Client: The target is an anti-sigma factor antagonist from Anaerotignum, and the binder is a nanobody aimed at a largely helical patch bordered by loops.

Target sequence: MELKFLKRNRTLIIKIDGEIDHHTCEVLRGETDRAFEKMGGKNIIFRMGGVSFMDSSGIGAIIGRYKNIQRLGGRIAVAEANERVEQIFRLSAMQSLIPSFPNIDLALEYVEGGKN

Starting nanobody: QVQLQESGGGLVQTGGSLRLSCKASGRTSRIILVAWSRQAPGKQREFVASIFWILDLTYYSGSVKGRFTVSRDNAKETVYLQMNDLKPEDSAVYYCAAGLRIRASDPPGSFDYWGRGTQVTVSS

Predicted starting complex, target first:
Amino acid sequence: MELKFLKRNRTLIIKIDGEIDHHTCEVLRGETDRAFEKMGGKNIIFRMGGVSFMDSSGIGAIIGRYKNIQRLGGRIAVAEANERVEQIFRLSAMQSLIPSFPNIDLALEYVEGGKN
Amino acid sequence: QVQLQESGGGLVQTGGSLRLSCKASGRTSRIILVAWSRQAPGKQREFVASIFWILDLTYYSGSVKGRFTVSRDNAKETVYLQMNDLKPEDSAVYYCAAGLRIRASDPPGSFDYWGRGTQVTVSS
């Protein structure tokens, strides 16, 4: 698993490539929390176009960040997710809390604008 | 590869309770969540509740929050929907569905994760 971080305004953008499983989800959680705190961000976008595998541990790591973002009055979104990831979020109705967007520009409009 | 069977539906009076079961069989180790949805005649299917397998993380629609509880029993590979304080507008066919782990190498459309449904009818 490879992680890349980019800050734009008050949004931490996290690019995830590879597999998110029991072992790698702890790294994802720790590095995301450290980067978010250090950068002083408010919002999070997960770029998931390079994710090849994700189990319950991986889903939990993403959803678990929702509580932290909610406390700060920020927003969380997913970008570039494949159809399988979108289906899981739709089936669970998590997309109302963590929406999915086809590209990073739309995700940025959502998390920073408060309007479409 | 995953089969789901709902049970526990029936006729109950307003204010009553029912517990629905969704038993999973087959390759259940692939399941990461189970969701309950419902569909009344002439209406679109709507989300009711969900539970994620490993974290027991639950989510409810606004119309059922505080009245319905989703839970699971891993030993029986079964998810439950406890429905309390039932109202006539809760009348519907209730479906369970399984969300499977994501793997890029899996064939598209190889997952059939919906049950056949169980009828719940709430009388005035």

How do they fit together?

Consultant: Every structure and outcome here is computed, so the effects are plausible but untested. Numbering runs sequentially along each chain, with no antibody scheme.

CDR1 residues I32 and L33 meet target I88, while CDR2 covers a mostly hydrophobic surface around target I59, I63, S92 and M94. In CDR3, I102 and A104 form backbone hydrogen bonds with the backbone of target M54 and S52, respectively.

Client: The first step is A98N, at the base of CDR3. How does it fare?

Consultant: It ranks far lower than the start. Binder A98 only grazes target L91, and with asparagine there is no reliable binding pose. A larger, polar side chain may not fit at the foot of this loop.

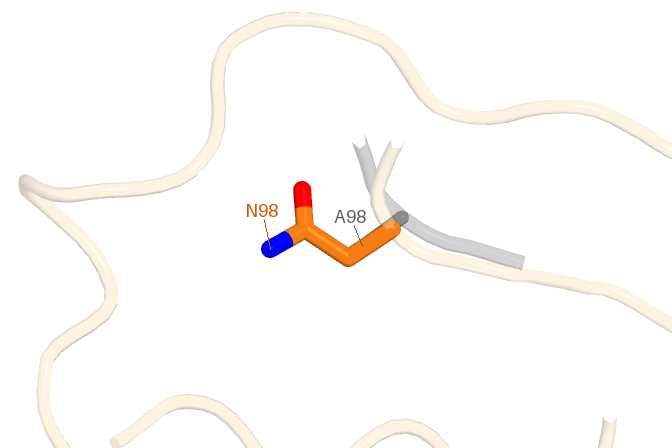
A98N, with no target residue near enough to draw; close-ups show old side chains in gray, new ones in orange and target residues in blue. Each close-up shows one of several predicted models, with close polar atoms joined by dashes; the text counts only contacts that most of the models share.

Client: What about I102P, further along CDR3?

Consultant: That is expected to be a much weaker binder. Isoleucine nestles among target M54, R84, V85 and I88, whereas the proline variant cannot be placed with confidence. Proline lacks an amide hydrogen and constrains the backbone, so it probably disrupts the pairing with target M54.

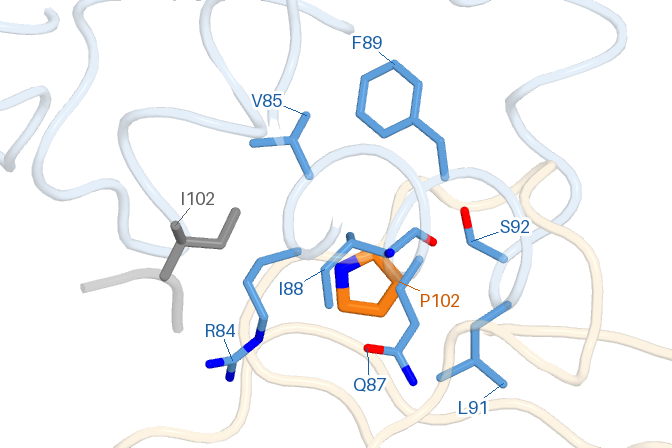
I102P with target residues including R84, V85 and I88.

Client: And F52Y/D106G, in CDR2 and CDR3?

Consultant: The pair ranks far lower. Binder F52 lies against target I59, I63, S92 and M94, and binder D106 brushes target R84; the variant has no dependable pose. The added hydroxyl might crowd the interface, or glycine might loosen CDR3, but their effects cannot be separated.

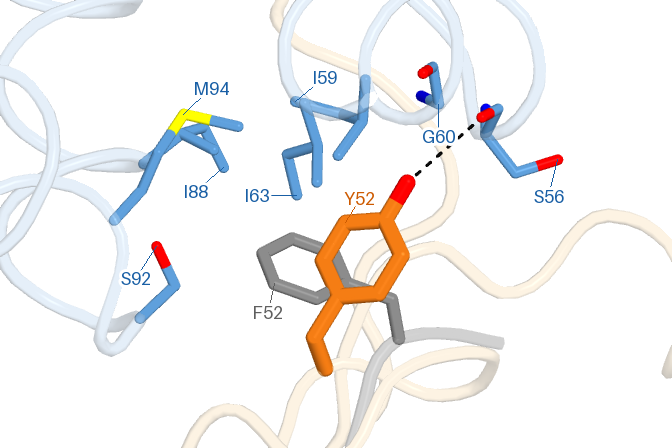
F52Y with target residues including I59, I63, S92 and M94.

Client: What does I102L do?

Consultant: It ranks about level, so the start remains the current lead. Leucine keeps the backbone bond to target M54 and the same hydrophobic neighbours. The pose shifts, with framework F47 moving from target S92 to L91, for no net benefit. Either branched aliphatic side chain seems to suit this spot.

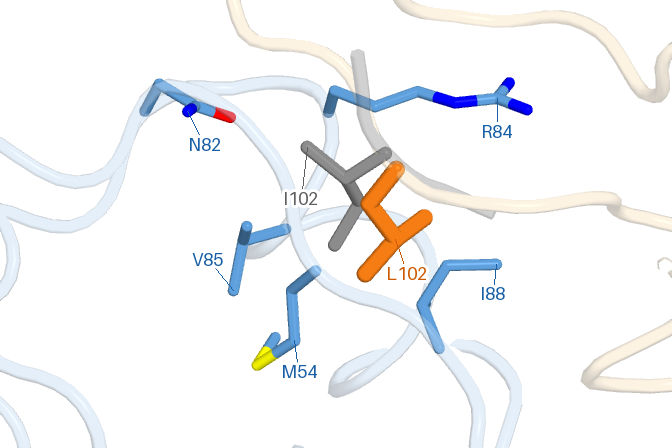
I102L with target M54, N82, R84, V85 and I88.

Client: How about S50M/F52R, both in CDR2?

Consultant: A much weaker binder is expected. Binder S50 hydrogen-bonds to the backbone of target S92, beside the hydrophobic patch under binder F52, and no convincing pose survives their replacement. Methionine gives up the hydroxyl and arginine brings a long, charged side chain; either could be responsible.

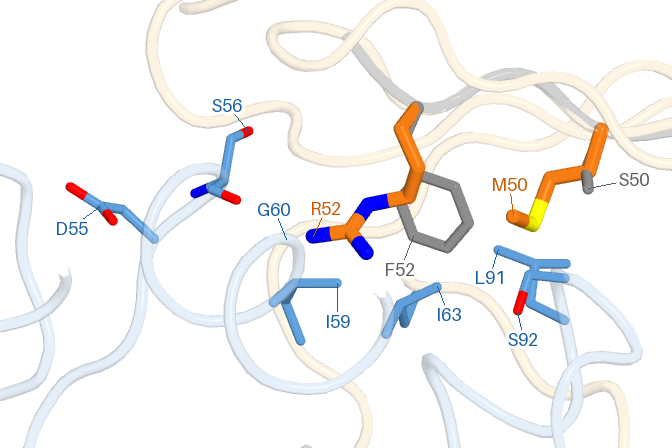
S50M/F52R with target residues including I59, I63, L91 and S92.

Client: And S50Y/A98Y?

Consultant: This ranks far lower, with no trustworthy pose. Two small binder residues, near target S92 and L91 respectively, become bulky rings. Crowding is a reasonable inference, consistent with A98N, though neither tyrosine is assessed alone.

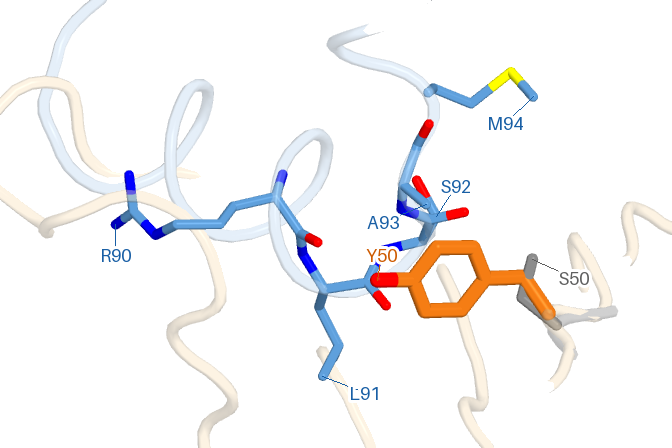
S50Y with target R90, L91, S92, A93 and M94.

Client: What happens with L33Y/F111I, in CDR1 and CDR3?

Consultant: It is expected to be a far weaker binder. Binder L33 rests on target I88, L91 and S92, and binder F111 on target R84. The variant's placement is uncertain. Tyrosine may be too large for the leucine's niche, but losing the phenylalanine ring could also matter.

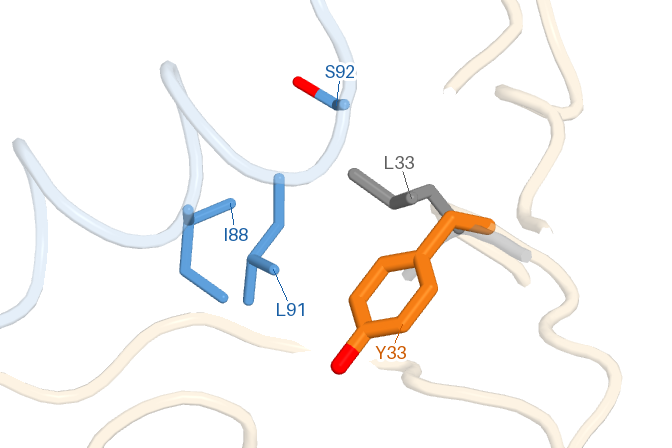
L33Y with target I88, L91 and S92.

Client: Next is S50H/L57T, within CDR2.

Consultant: That ranks lower. Histidine hydrogen-bonds to the backbone of target L91 instead of S92, while threonine trades the leucine's contact with target I63 for a bond to the S92 backbone. The nanobody shifts, and its I32 and L33 both leave target I88. The new polar contacts apparently do not repay the lost packing.

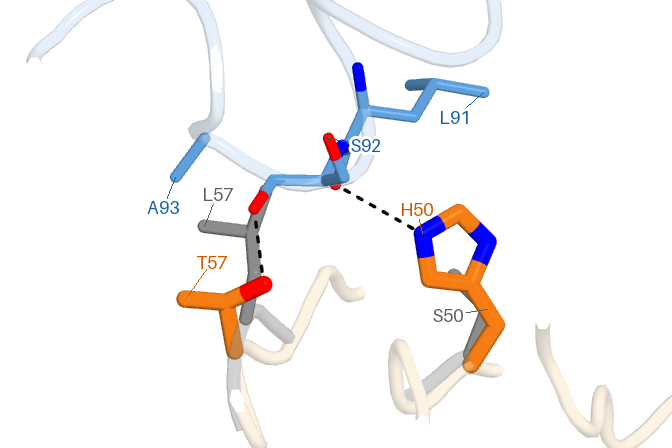
S50H/L57T with target L91, S92 and A93.

Client: And S50Q by itself?

Consultant: It is expected to be a weaker binder. Like histidine, glutamine bonds to the backbone of target L91 in a shifted pose. Binder L33 loses target L91 and S92, and binder I32 loses target I88. This suggests that a longer side chain at position 50 displaces CDR1, even when it finds a hydrogen bond.

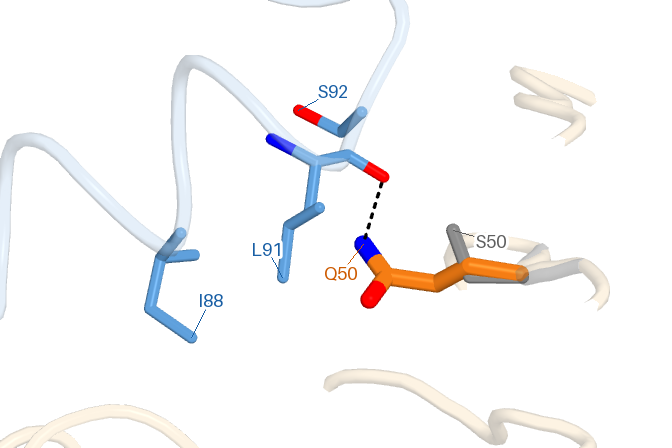
S50Q with target I88, L91 and S92.

Client: What of I31R, in CDR1?

Consultant: It ranks far lower. Binder I31 only skims target S56, yet arginine leaves no reliable pose. So faint a contact does not explain the drop; the extra length or charge may disturb the loop.

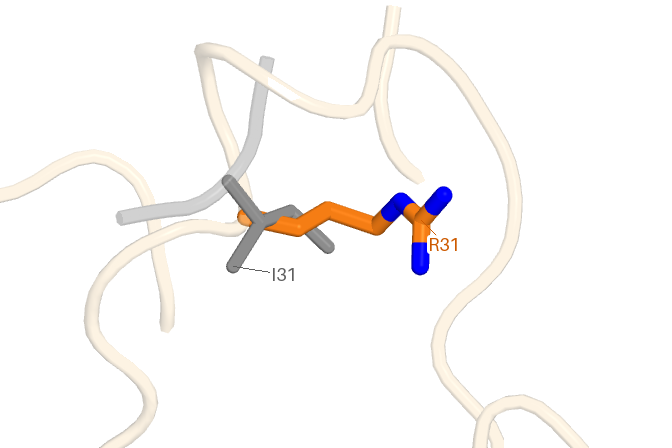
I31R, with no target residue close enough to be shown.

Client: How does I31V/R103L compare, in CDR1 and CDR3?

Consultant: Its rank is essentially unchanged, and it is not carried forward. The pose shifts and valine makes no lasting target contact, while leucine lies against target F53 as the arginine does. That contact probably depends on the side chain's hydrocarbon portion more than its charge.

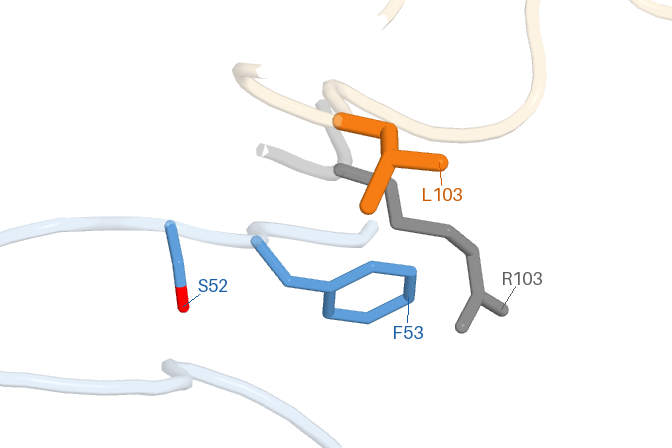
R103L with target S52 and F53.

Client: And L33M/I102L?

Consultant: Here a much weaker binder is expected. Both original residues touch target I88, and the variant has no credible pose. Since I102L alone is neutral, suspicion falls on L33M, by itself or in combination. Flexible methionine may not reproduce leucine's branched shape.

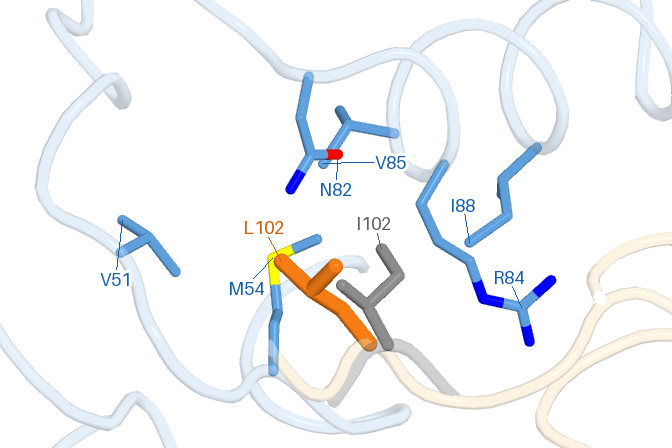
I102L with target residues including M54, R84, V85 and I88.

Client: What does Y113F do, at the end of CDR3?

Consultant: It ranks about the same. Neither ring holds a steady target contact, so the hydroxyl looks dispensable. Binder R103 gains a backbone hydrogen bond to target R84, but the starting design is still the current lead.

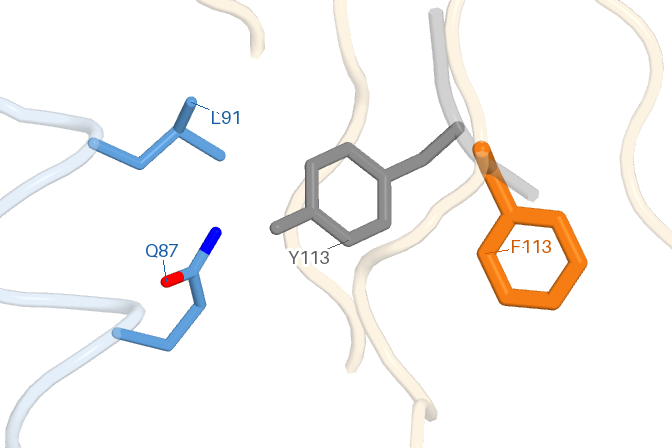
Y113F with target Q87 and L91.

Client: How about R30S/S110A, in CDR1 and CDR3?

Consultant: This ranks far higher and becomes the current lead. Binder position 30 has no steady target contact before or after. Binder S110 has none either, but alanine settles against target Q87 and I88, where a small nonpolar group plausibly fits better than a hydroxyl.

The pose shifts too: binder F47 and S50 engage target L91, while binder L33 and A35 release it. The alanine offers the more visible explanation, but neither change is isolated, so the credit belongs to the pair.

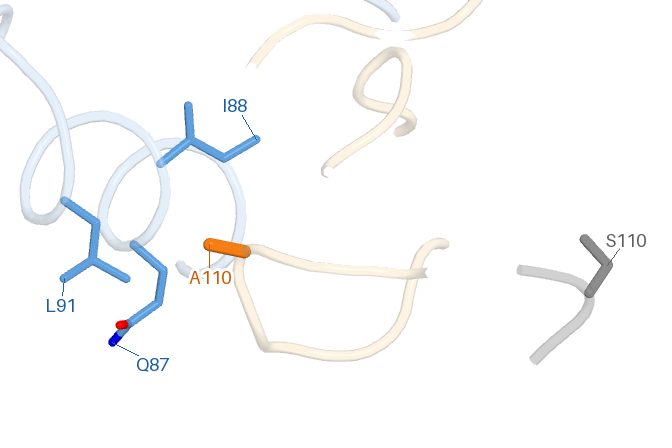
S110A with target Q87, I88 and L91.

Client: With R30S/S110A carried forward, what does F111V do?

Consultant: It ranks lower than the current lead. Binder F111 now rests on target L91, whereas valine touches target R84 and Q87. Several contacts revert to the starting arrangement, including binder F47 on target S92. The large ring may help hold the newer pose.

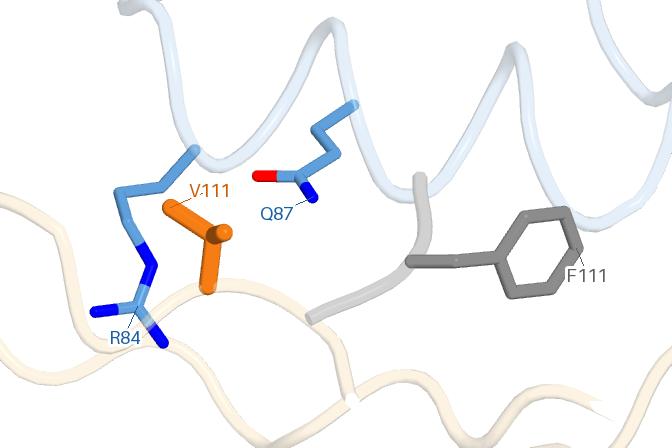
F111V with target R84 and Q87.

Client: And D106R/D112W, both in CDR3?

Consultant: That is expected to be a far weaker binder. In the current lead, both aspartates form salt bridges with target R84. Arginine offers it only a backbone hydrogen bond, and tryptophan lies against target Q87, I88 and L91. The added packing seems a poor exchange for the charge pairing, though each change's share is unknown.

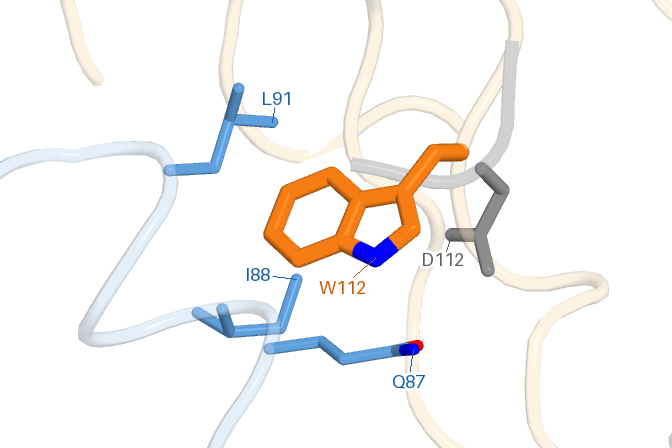
D112W with target Q87, I88 and L91.

Client: What about D106E?

Consultant: It ranks lower. Aspartate both touches target R84 and forms a salt bridge with it, while glutamate makes no persistent target contact. The charge is the same, so reach and geometry appear to matter: one extra methylene may misplace the carboxylate.

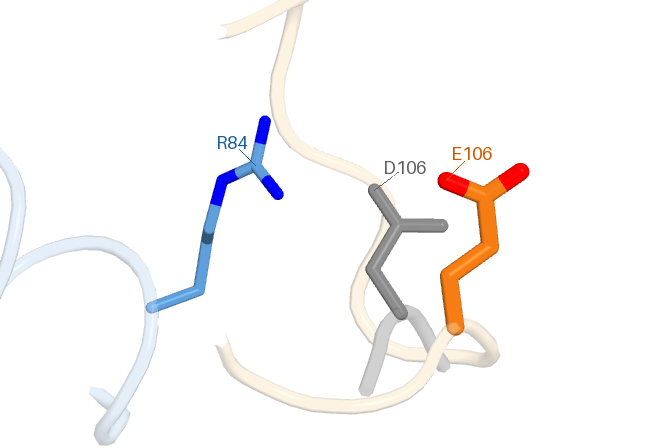
D106E with target R84.

Client: And F52N, in CDR2?

Consultant: It is expected to be a stronger binder and becomes the current lead. Phenylalanine touches target I59, S92 and M94; asparagine stays against S92 and hydrogen-bonds to its backbone. Binder I54 moves from target S56 onto I59 and I63, and binder L33 regains target L91, although binder L57 leaves I63. The smaller residue probably satisfies a backbone polar group while letting its neighbour cover the hydrophobic patch.

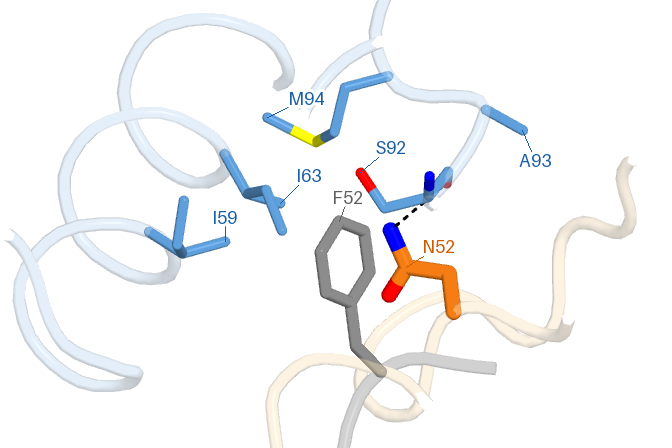
F52N with target I59, I63, S92, A93 and M94.

Client: Which design is best overall?

Consultant: R30S/F52N/S110A, which ranks far higher than the start and has a confidently predicted interface.

Its sequence: QVQLQESGGGLVQTGGSLRLSCKASGRTSSIILVAWSRQAPGKQREFVASINWILDLTYYSGSVKGRFTVSRDNAKETVYLQMNDLKPEDSAVYYCAAGLRIRASDPPGAFDYWGRGTQVTVSS

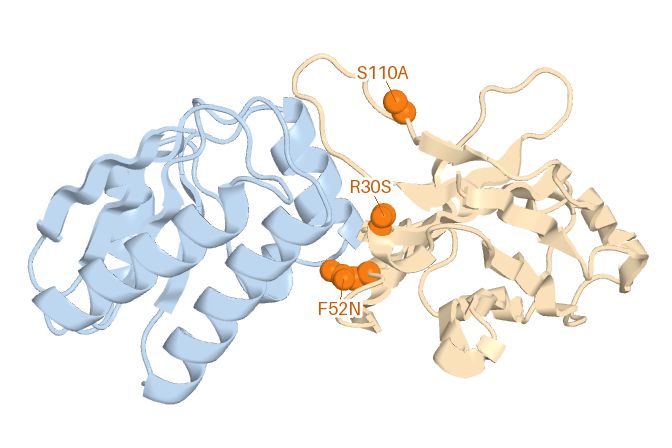
The whole complex, with the target pale blue, the binder pale orange and the R30S/F52N/S110A side chains as orange spheres.

Client: So what does this target want from a binder?

Consultant: The predictions favor hydrophobic cover of its helices, with compact polar residues reaching its backbone. Binder L33 and F47 cover target L91, and binder I54 and L55 cover target I63. Serine at binder position 50 and asparagine at 52 bond to the backbone of target L91 and S92.

In CDR3, they favor isoleucine or leucine at 102, with backbone pairing to target M54 and S52 through binder 102 and 104. They also favor keeping the ring at 111 and aspartate at 106, beside target R84, and probably at 112. Alanine at 110, whose backbone bonds to target R84 in the best design, is favored together with serine at 30.

They disfavor proline at binder position 102, arginine at 31, larger residues at 50 and 98, and probably replacements for L33. Even a conservative change such as D106E needs care, because fit appears to count as much as chemical class.